# Tuning a helical minibinder against FliT

The starting design is an 83-residue minibinder with three helices and a very acidic N-terminus. Its target is the flagellar biosynthesis protein FliT from Oxalobacteraceae, and the model cannot say with confidence where on FliT it sits. All structures and binding outcomes here are predictions, with nothing measured in the lab.

Target: MTPQLELMECYEQIAPLTGRMLERARAGDWDALVILGQQFRSFVERLKGIELPAPLEPSQLMRKHNLLSRILADDAEIRDIVAPELAQLSSLLGNMHRQQHLNHAYGQ

Starting design: DDDDDEDDDDEELEERIERRLEALKPFLGSDFMKAMIEFLIIIIRRDEDEEHHHHHHDHDDFDEELLREAEERLEEILEFAAQ

Structure prediction before any mutation:
């Protein structure tokens, strides 16, 4: 397989992967999201190891642009969903720790 | 020796919340964010190299817009990671 085809195969795999990550984030399935994120990391590591001896052909460049636009859009939506959830969980833990402290002081 | 279950309920809820935070941590933590940053850097580097070899005006608009979008995403991720 040529390096150009190997590179395109990575983008072809990453784009539907970020789509599935977005679906899991919308469903609140955090365990699945973590597993899919590990797969994303694996594809990025493969991508880092590919060296192109020649430029991509024009049809491959157009396809790459389309796939990357999808990946970037998916990433933006995933982060918009996950970041507030993380902040909410952190706030809940902080509230629980304060309530536990107050209960100890009063339940004596 | 059946002590109060009320303390167990609070600890079980806190443990569930902590497990959900731990499940999200690799996704929003350094490992996933590092992978996305590295991905964006790869995109930016490869597209800049391709533009140096190509002087066709019709293709420059598409590549430049993609590069700008990738750079904006990189800055957003770096700002988020700094919080």
């Amino acid at each position: 397989m040529t390096p150009q085809l190997e590179l395109m195969e990575c983008y072809e795999q990453i784009a539907p992967l970020t789509g599935r990550m977005l679906e899991r984030a919308r469903a609140g399935d955090w365990d699945a999201l973590v597993i899919l994120g590990q797969q994303f990391r694996s594809f990025v590591e493969r991508l880092k190891g590919i060296e192109l001896p020649a430029p991509l052909e024009p049809s491959q460049l157009m396809r790459k642009h389309n796939l990357l636009s999808r990946i970037l859009a998916d990433d933006a939506e995933i982060r918009d969903i996950v970041a507030p959830e993380l902040a909410q969980l952190s706030s809940l833990l902080g509230n629980m720790h304060r309530q536990q402290h107050l209960n100890h002081a009063y339940g004596q | 020796d059946d002590d109060d279950d009320e303390d167990d309920d609070d600890e079980e809820l806190e443990e569930r919340i902590e497990r959900r935070l731990e499940a999200l941590k690799p996704f929003l933590g350094s490992d996933f964010m590092k992978a996305m940053i590295e991905f964006l850097i790869i995109i930016i580097r490869r597209d800049e190299d391709e533009e140096h070899h190509h002087h066709h005006h019709d293709h420059d608009d598409f590549d430049e817009e993609l590069l700008r979008e990738a750079e904006e995403r990189l800055e957003e991720i770096l700002e988020f990671a700094a919080q």

Each mutant is made from the template, meaning the best design so far, and compared with it. Substitutions are always in the binder.

## 1. L24I, E50D, I77M

These conservative substitutions fall in helices 1, 2 and 3, respectively, at positions with no reliable contacts. The target is predicted to be bound about as well as by the template. The mutant's placement is just as uncertain, and the template stays.

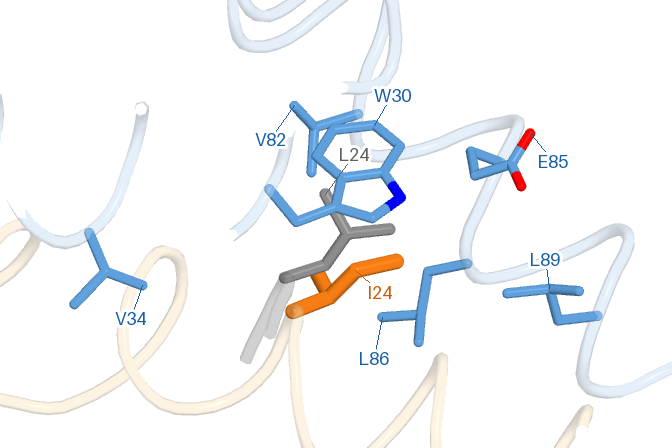
L24I near target Trp30, Val82 and Leu86, with the old side chain gray, the new one orange and target residues blue. Throughout, dashed lines are the polar contacts of just the one model drawn; the discussion ignores those that don't recur across predictions.

## 2. F27M, L40R, E76P

Phe27, Leu40 and Glu76, one per helix, have no established partners. The predicted affinity is compromised. There is still no pose to inspect, though a helical proline and a charge replacing leucine could both strain the fold.

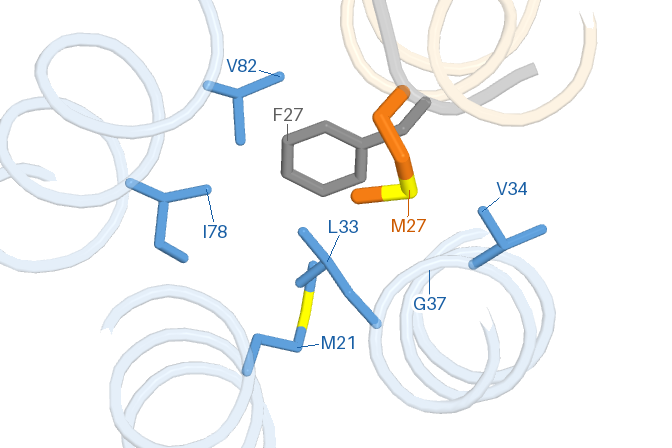
F27M near target Leu33, Val34 and Val82.

## 3. E18N, E50D, F80Y

Again each helix is changed, at positions without known contacts. Computed affinity turns out essentially unchanged. Asn18 lies against target Leu93 and Tyr80 against target Ala83, while Asp50 finds no lasting partner. These contacts bring no clear advantage, so the template stays.

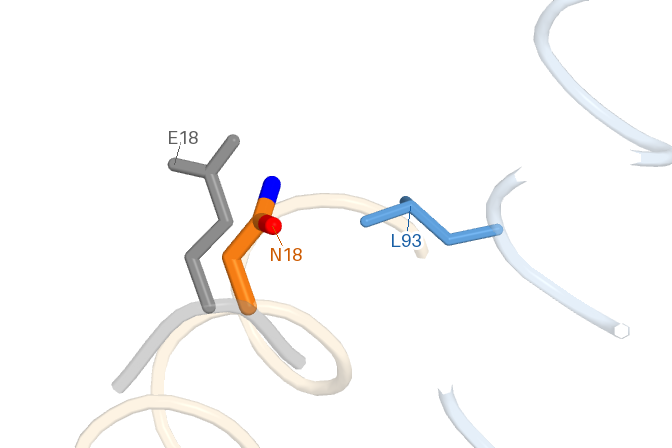
E18N beside target Leu93.

## 4. E50G, R73L

Two charged residues go, from helices 2 and 3, neither with a dependable contact. Modelled binding is worse. The mutant remains unplaced, so contacts offer no explanation, although glycine may loosen helix 2.

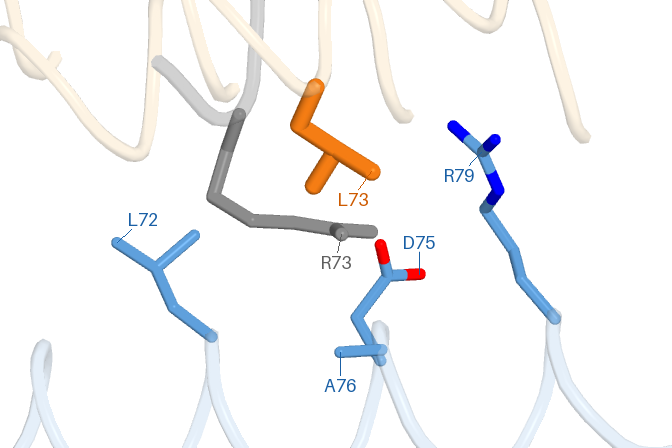
R73L near target Leu72, Asp75 and Arg79.

## 5. L24F, E69V

Helix 1 gains an aromatic ring and helix 3 loses an acid, both where partners are unknown. The pair is predicted to be roughly binding-neutral. No convincing binding mode emerges.

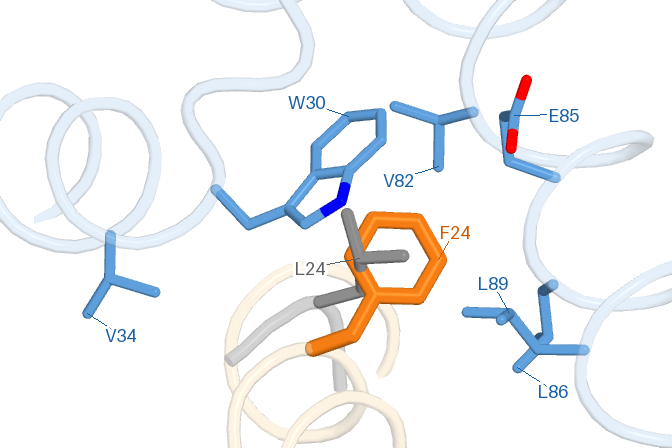
L24F near target Trp30, Val82 and Leu86.

## 6. I17T, A23Q, E69D

Next, helix 1 becomes more polar and an acid in helix 3 is shortened, again with no trustworthy contacts to start from. This makes little difference to predicted binding. Docking is still unresolved, and we keep the starting design.

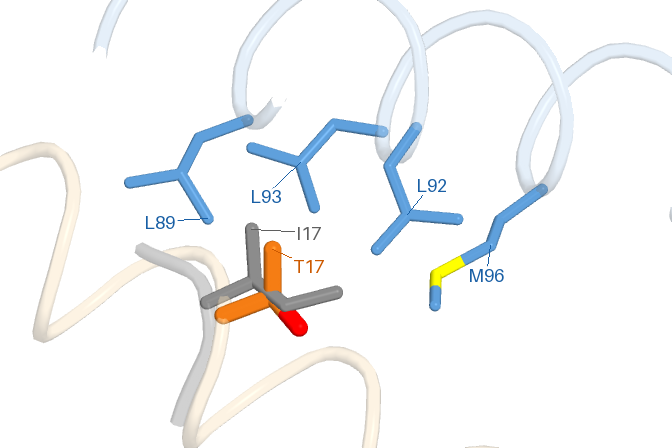
I17T near target Leu89, Leu92 and Leu93.

## 7. F32Y, R73A, I77M

Phe32 is in helix 2 and Arg73 and Ile77 are in helix 3, none with an assignable partner. The target is predicted to be bound far better than by the template, and this mutant takes over.

We now have a defined interface. Tyr32 packs against target Met21 and Phe40 and hydrogen-bonds to target Asp75. Ala73 only grazes the target's Leu72, Asp75 and Arg79, while Met77 rests on that arginine.

Tyrosine plausibly suits a greasy site with an acid at its edge, and removing Arg73 may relieve crowding or repulsion near target Arg79. I77M brought no gain in mutant 1, but no substitution is isolated here.

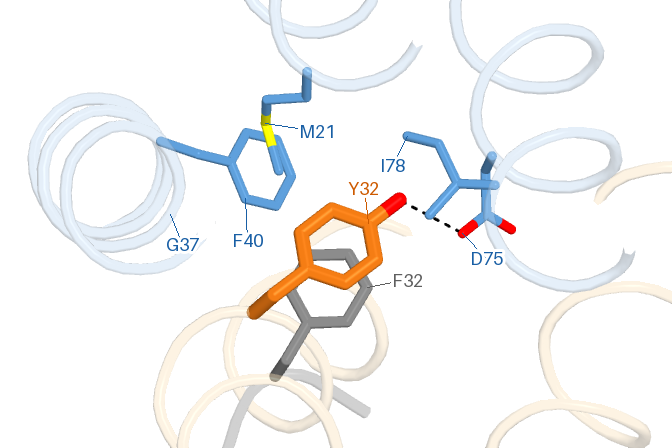
F32Y among target Met21, Phe40, Asp75 and Ile78.

## 8. L24I, H59F

Leu24 sits against target Trp30, Val82 and Leu86, and His59, in a loop, brushes target Leu61. The predicted affinity is about the same. Ile24 keeps target Trp30 and also meets Glu85, while Phe59 only skims target Pro58, Leu61 and Met62, probably burying too little to matter.

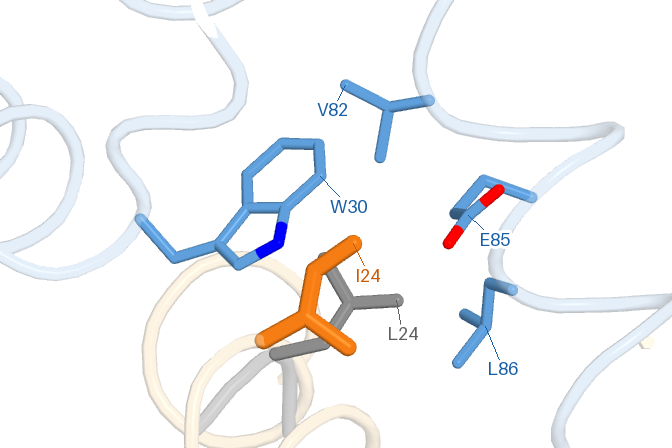
L24I beside target Trp30, Val82, Glu85 and Leu86.

## 9. E14F, M36V

Glu14 in helix 1 lies against target Leu93 and Met96, and Met36 in helix 2 against target Phe40 and Asp75. Computed affinity turns out far lower. The defined pose is lost. Valine may be too short to fill the space beside Tyr32, or Phe14 may disturb docking; the two cannot be separated.

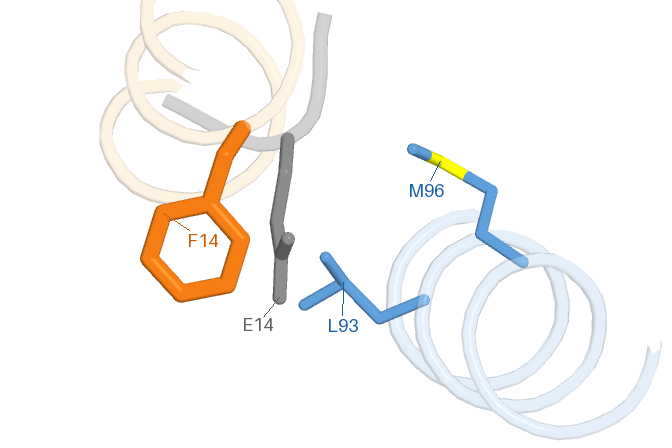
E14F near target Leu93 and Met96, with the mutant laid onto the template's pose.

## 10. E14Q, L24F, E38Q

Glu14 and Leu24 have the contacts just described. Glu38 in helix 2 forms a salt bridge with target Lys48 but also lies near target Glu45. Modelled binding is largely unaffected.

Gln14 keeps target Met96 and hydrogen-bonds to Gln100, Phe24 fits the patch around target Trp30, and Tyr32 picks up target Ile78. Gln38 sheds both an attraction and a repulsion, which may cancel. The template stays.

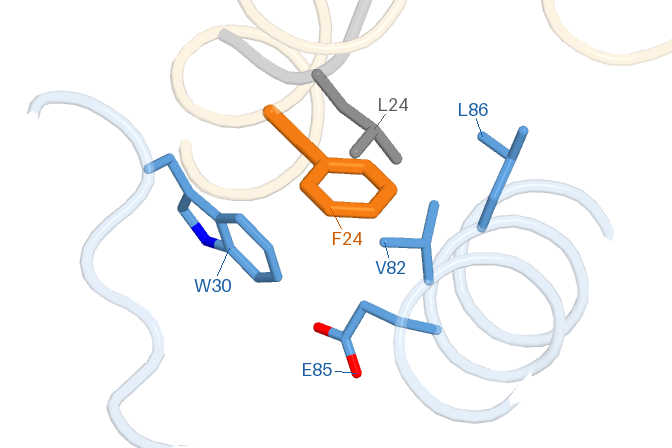
L24F against target Trp30, Val82, Glu85 and Leu86.

## 11. I17V, F80L

Ile17 in helix 1 contacts target Leu89, Leu92 and Leu93, and Phe80 in helix 3 covers target Val82 and Ala83. The pair is a predicted gain for binding and becomes the template.

Val17 keeps those leucines and adds target Met96, while Leu80 retains the old partners. Smaller hydrophobic side chains may let the helices settle closer, though either substitution could be responsible.

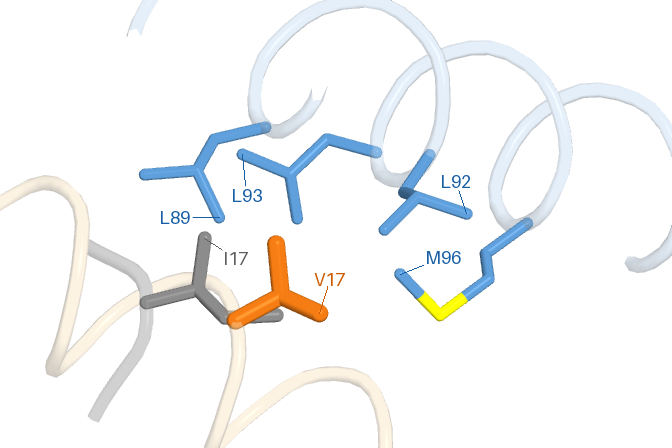
I17V against target Leu89, Leu92, Leu93 and Met96.

## 12. R20S, D31S, R46Q

Consider these charged positions. Arg20 in helix 1 pairs with target Glu85 and leans on Leu89. In helix 2, Asp31 pairs with target Arg41 and touches Gln38, while Arg46 hydrogen-bonds to the backbone of target Leu47 and Ile50. Replacing them hurts predicted binding badly.

Both serines make only glancing contact, and Gln46 hydrogen-bonds to target Tyr11 and Lys64. Binder Asp47 also loses its salt bridge to that lysine. Some packing is gained in helix 1 and lost at the binder's C-terminus, but the broken ion pairs are the likeliest cause.

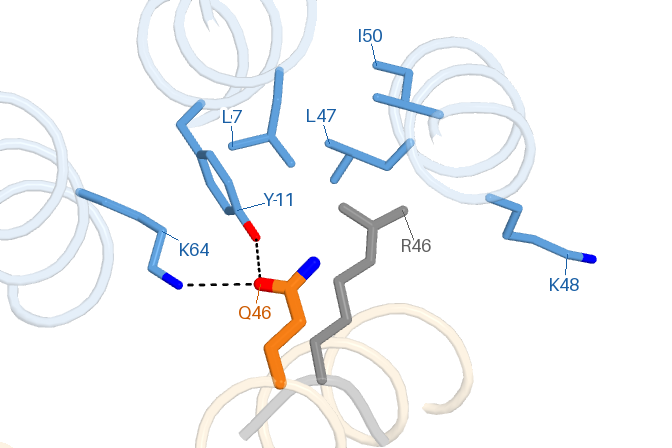
R46Q near target Tyr11, Leu47, Ile50 and Lys64.

## 13. L24I, F62E

Leu24 now touches target Trp30, Glu85 and Leu86, and loop residue Phe62 rests on target His65. The target should be bound about as well as by the template, according to the model. Ile24 lets go of target Leu86 and Glu62 has no stable partner, suggesting that both lost contacts are dispensable.

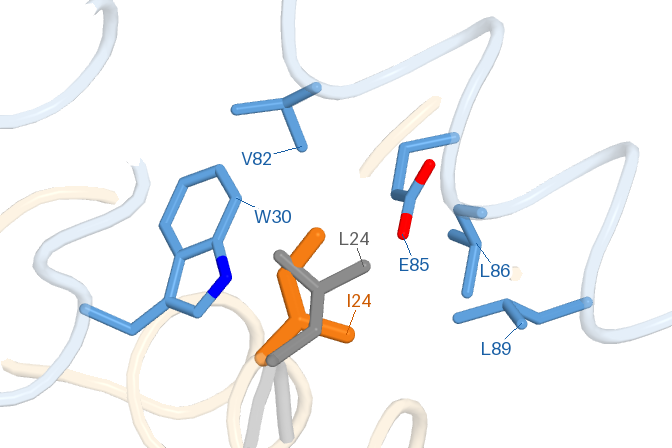
L24I near target Trp30, Glu85 and Leu86.

## 14. R46Q, D47L

Arg46 bonds to the target backbone, and its neighbor Asp47 pairs with target Lys64. The predicted affinity is improved, making this the template.

Gln46 again hydrogen-bonds to target Tyr11 and Lys64. Leu47 packs against target His65, which loses binder Phe62 but gains a hydrogen bond from binder Glu50. A neutral amide may suit the lysine's surroundings better than arginine does. Since R46Q was also in mutant 12, its benefit, if any, depends on the accompanying changes.

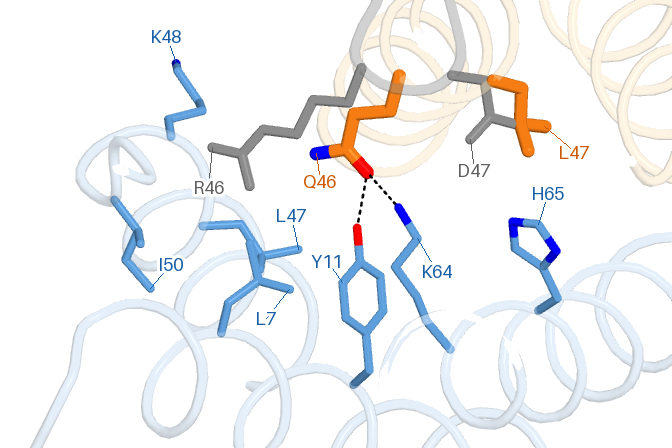
R46Q and D47L near target Tyr11, Lys64 and His65.

## 15. L28V, I42E, D63Q

Leu28 in helix 1 contacts target Leu86, Ile42 in helix 2 contacts target Lys48, and loop residue Asp63 grazes target His65. Computed affinity turns out much the same.

Val28 hardly reaches the target, and Glu42 lies against the lysine without forming a salt bridge. Gln63 and Phe62 meet target His65 as binder Leu47 leaves it. Small gains and losses appear to balance, and the template stays.

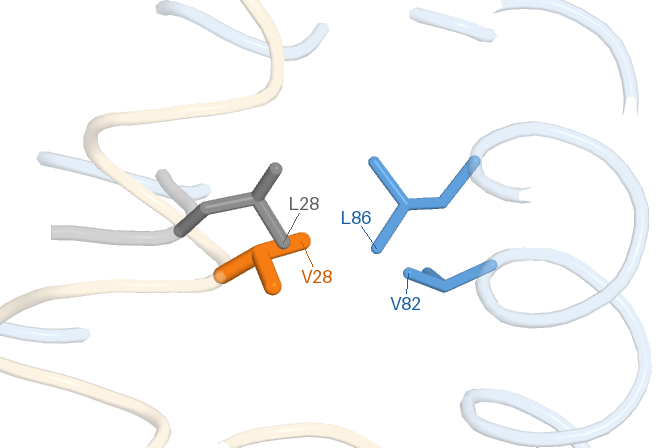
L28V near target Val82 and Leu86.

## 16. R20S, F62E

Arg20 still engages target Glu85 and Leu89, whereas Phe62 has no persistent contact in this template. Modelled binding is worse. Ser20 touches the leucine but cannot replace the salt bridge. Glu62 makes no steady contact and was tolerated in mutant 13, which points toward the missing arginine.

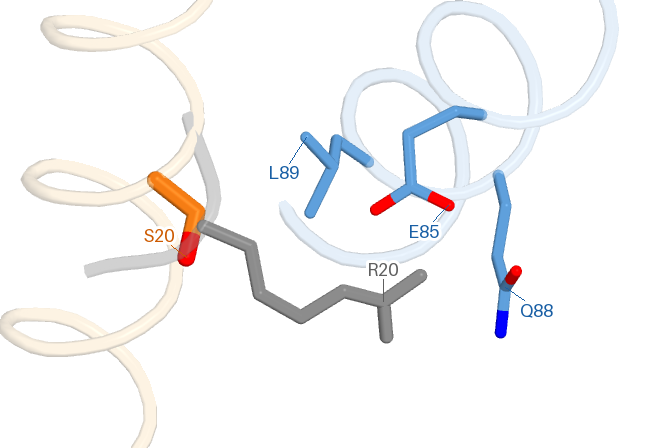
R20S near target Glu85 and Leu89.

## 17. L21Q, A73L

Leu21 in helix 1 lightly touches target Leu86, Leu89 and Leu93, and Ala73 skims target Asp75 and Arg79. The pair is a predicted loss for binding.

Gln21 meets target Leu86 and hydrogen-bonds to Ser90, and Leu73 reaches target Leu72. However, binder Asp31, Leu47 and Leu80 all lose packing contacts. Extra bulk at 73 may shift the binder, or glutamine may be too polar among those leucines.

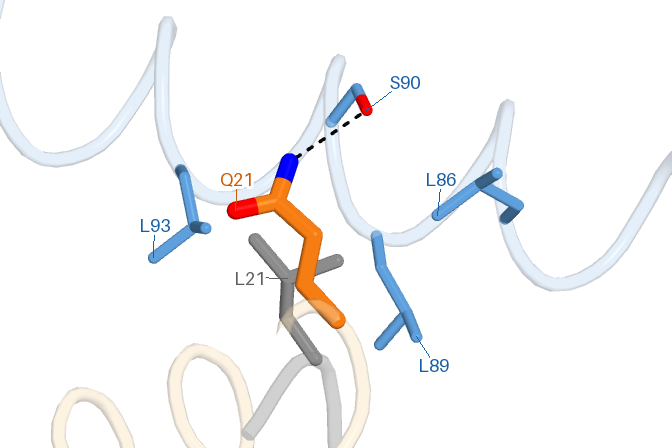
L21Q among target Leu86, Leu89, Ser90 and Leu93.

## 18. R20L, F39M

Here Arg20, the partner of target Glu85, changes along with Phe39 in helix 2, which nestles among target Tyr11, Phe40, Val44, Leu47, Leu68 and Ile71. This hurts predicted binding.

Leu20 makes no lasting contact. Met39 keeps most of the pocket, trading target Leu68 for Ile14, but binder Ile43 loses target Tyr11. New loop contacts with target His65 evidently do not compensate. Arginine loss is again a suspect, though the missing ring may also matter.

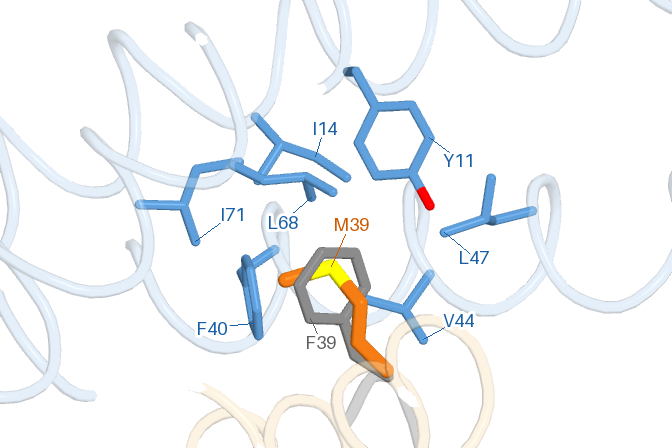
F39M among target Tyr11, Phe40, Val44, Leu47 and Ile71.

## 19. L24I, E76S

Leu24 touches target Trp30, Glu85 and Leu86, and Glu76 in helix 3 forms a salt bridge with target Arg79. The target is expected to be bound about as well as by the template. Ile24 exchanges target Leu86 for Val82, and Ser76 hydrogen-bonds to the arginine, perhaps standing in for the salt bridge. The template stays.

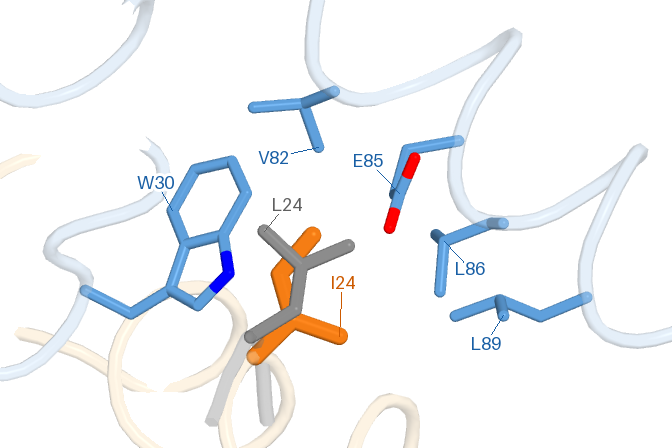
L24I near target Trp30, Val82, Glu85 and Leu86.

## The final design and what FliT wants

The best design is mutant 14, carrying I17V, F32Y, R46Q, D47L, R73A, I77M and F80L. It has a confidently modelled interface and is predicted to bind far better than the start.

Final design: DDDDDEDDDDEELEERVERRLEALKPFLGSDYMKAMIEFLIIIIRQLEDEEHHHHHHDHDDFDEELLREAEEALEEMLELAAQ

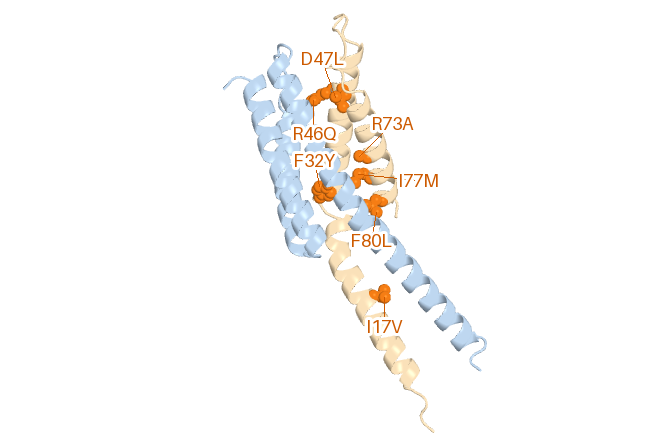
The final complex, with the target pale blue, the binder pale orange and side chains that differ from the start as orange spheres.

The predictions favor a hydrophobic center on binder helix 2, with Tyr32, Ala35, Met36 and Phe39 gathered around target Phe40 and the tyrosine hydroxyl bonded to target Asp75. Farther along, they favor neutral Gln46 at target Tyr11 and Lys64, with Leu47 on target His65.

On helix 1, they favor compact Val17 against target Leu89, Leu93 and Met96, and a hydrophobe at 24 against target Trp30, where leucine, isoleucine and phenylalanine all seem acceptable. On helix 3, the favored combination is small Ala73, Met77 on target Arg79 and Leu80 on target Ala83.

Among charges, the best case is for Arg20 opposite target Glu85, since every mutant lacking it is predicted to bind worse. Asp31 opposite target Arg41 is probably worth keeping too, while Glu38, Glu76 and the loop look more forgiving. The predictions argue against shrinking Met36, replacing Phe39, making position 21 polar, enlarging Ala73 or putting proline or glycine in the helices, though each was tested only alongside other substitutions.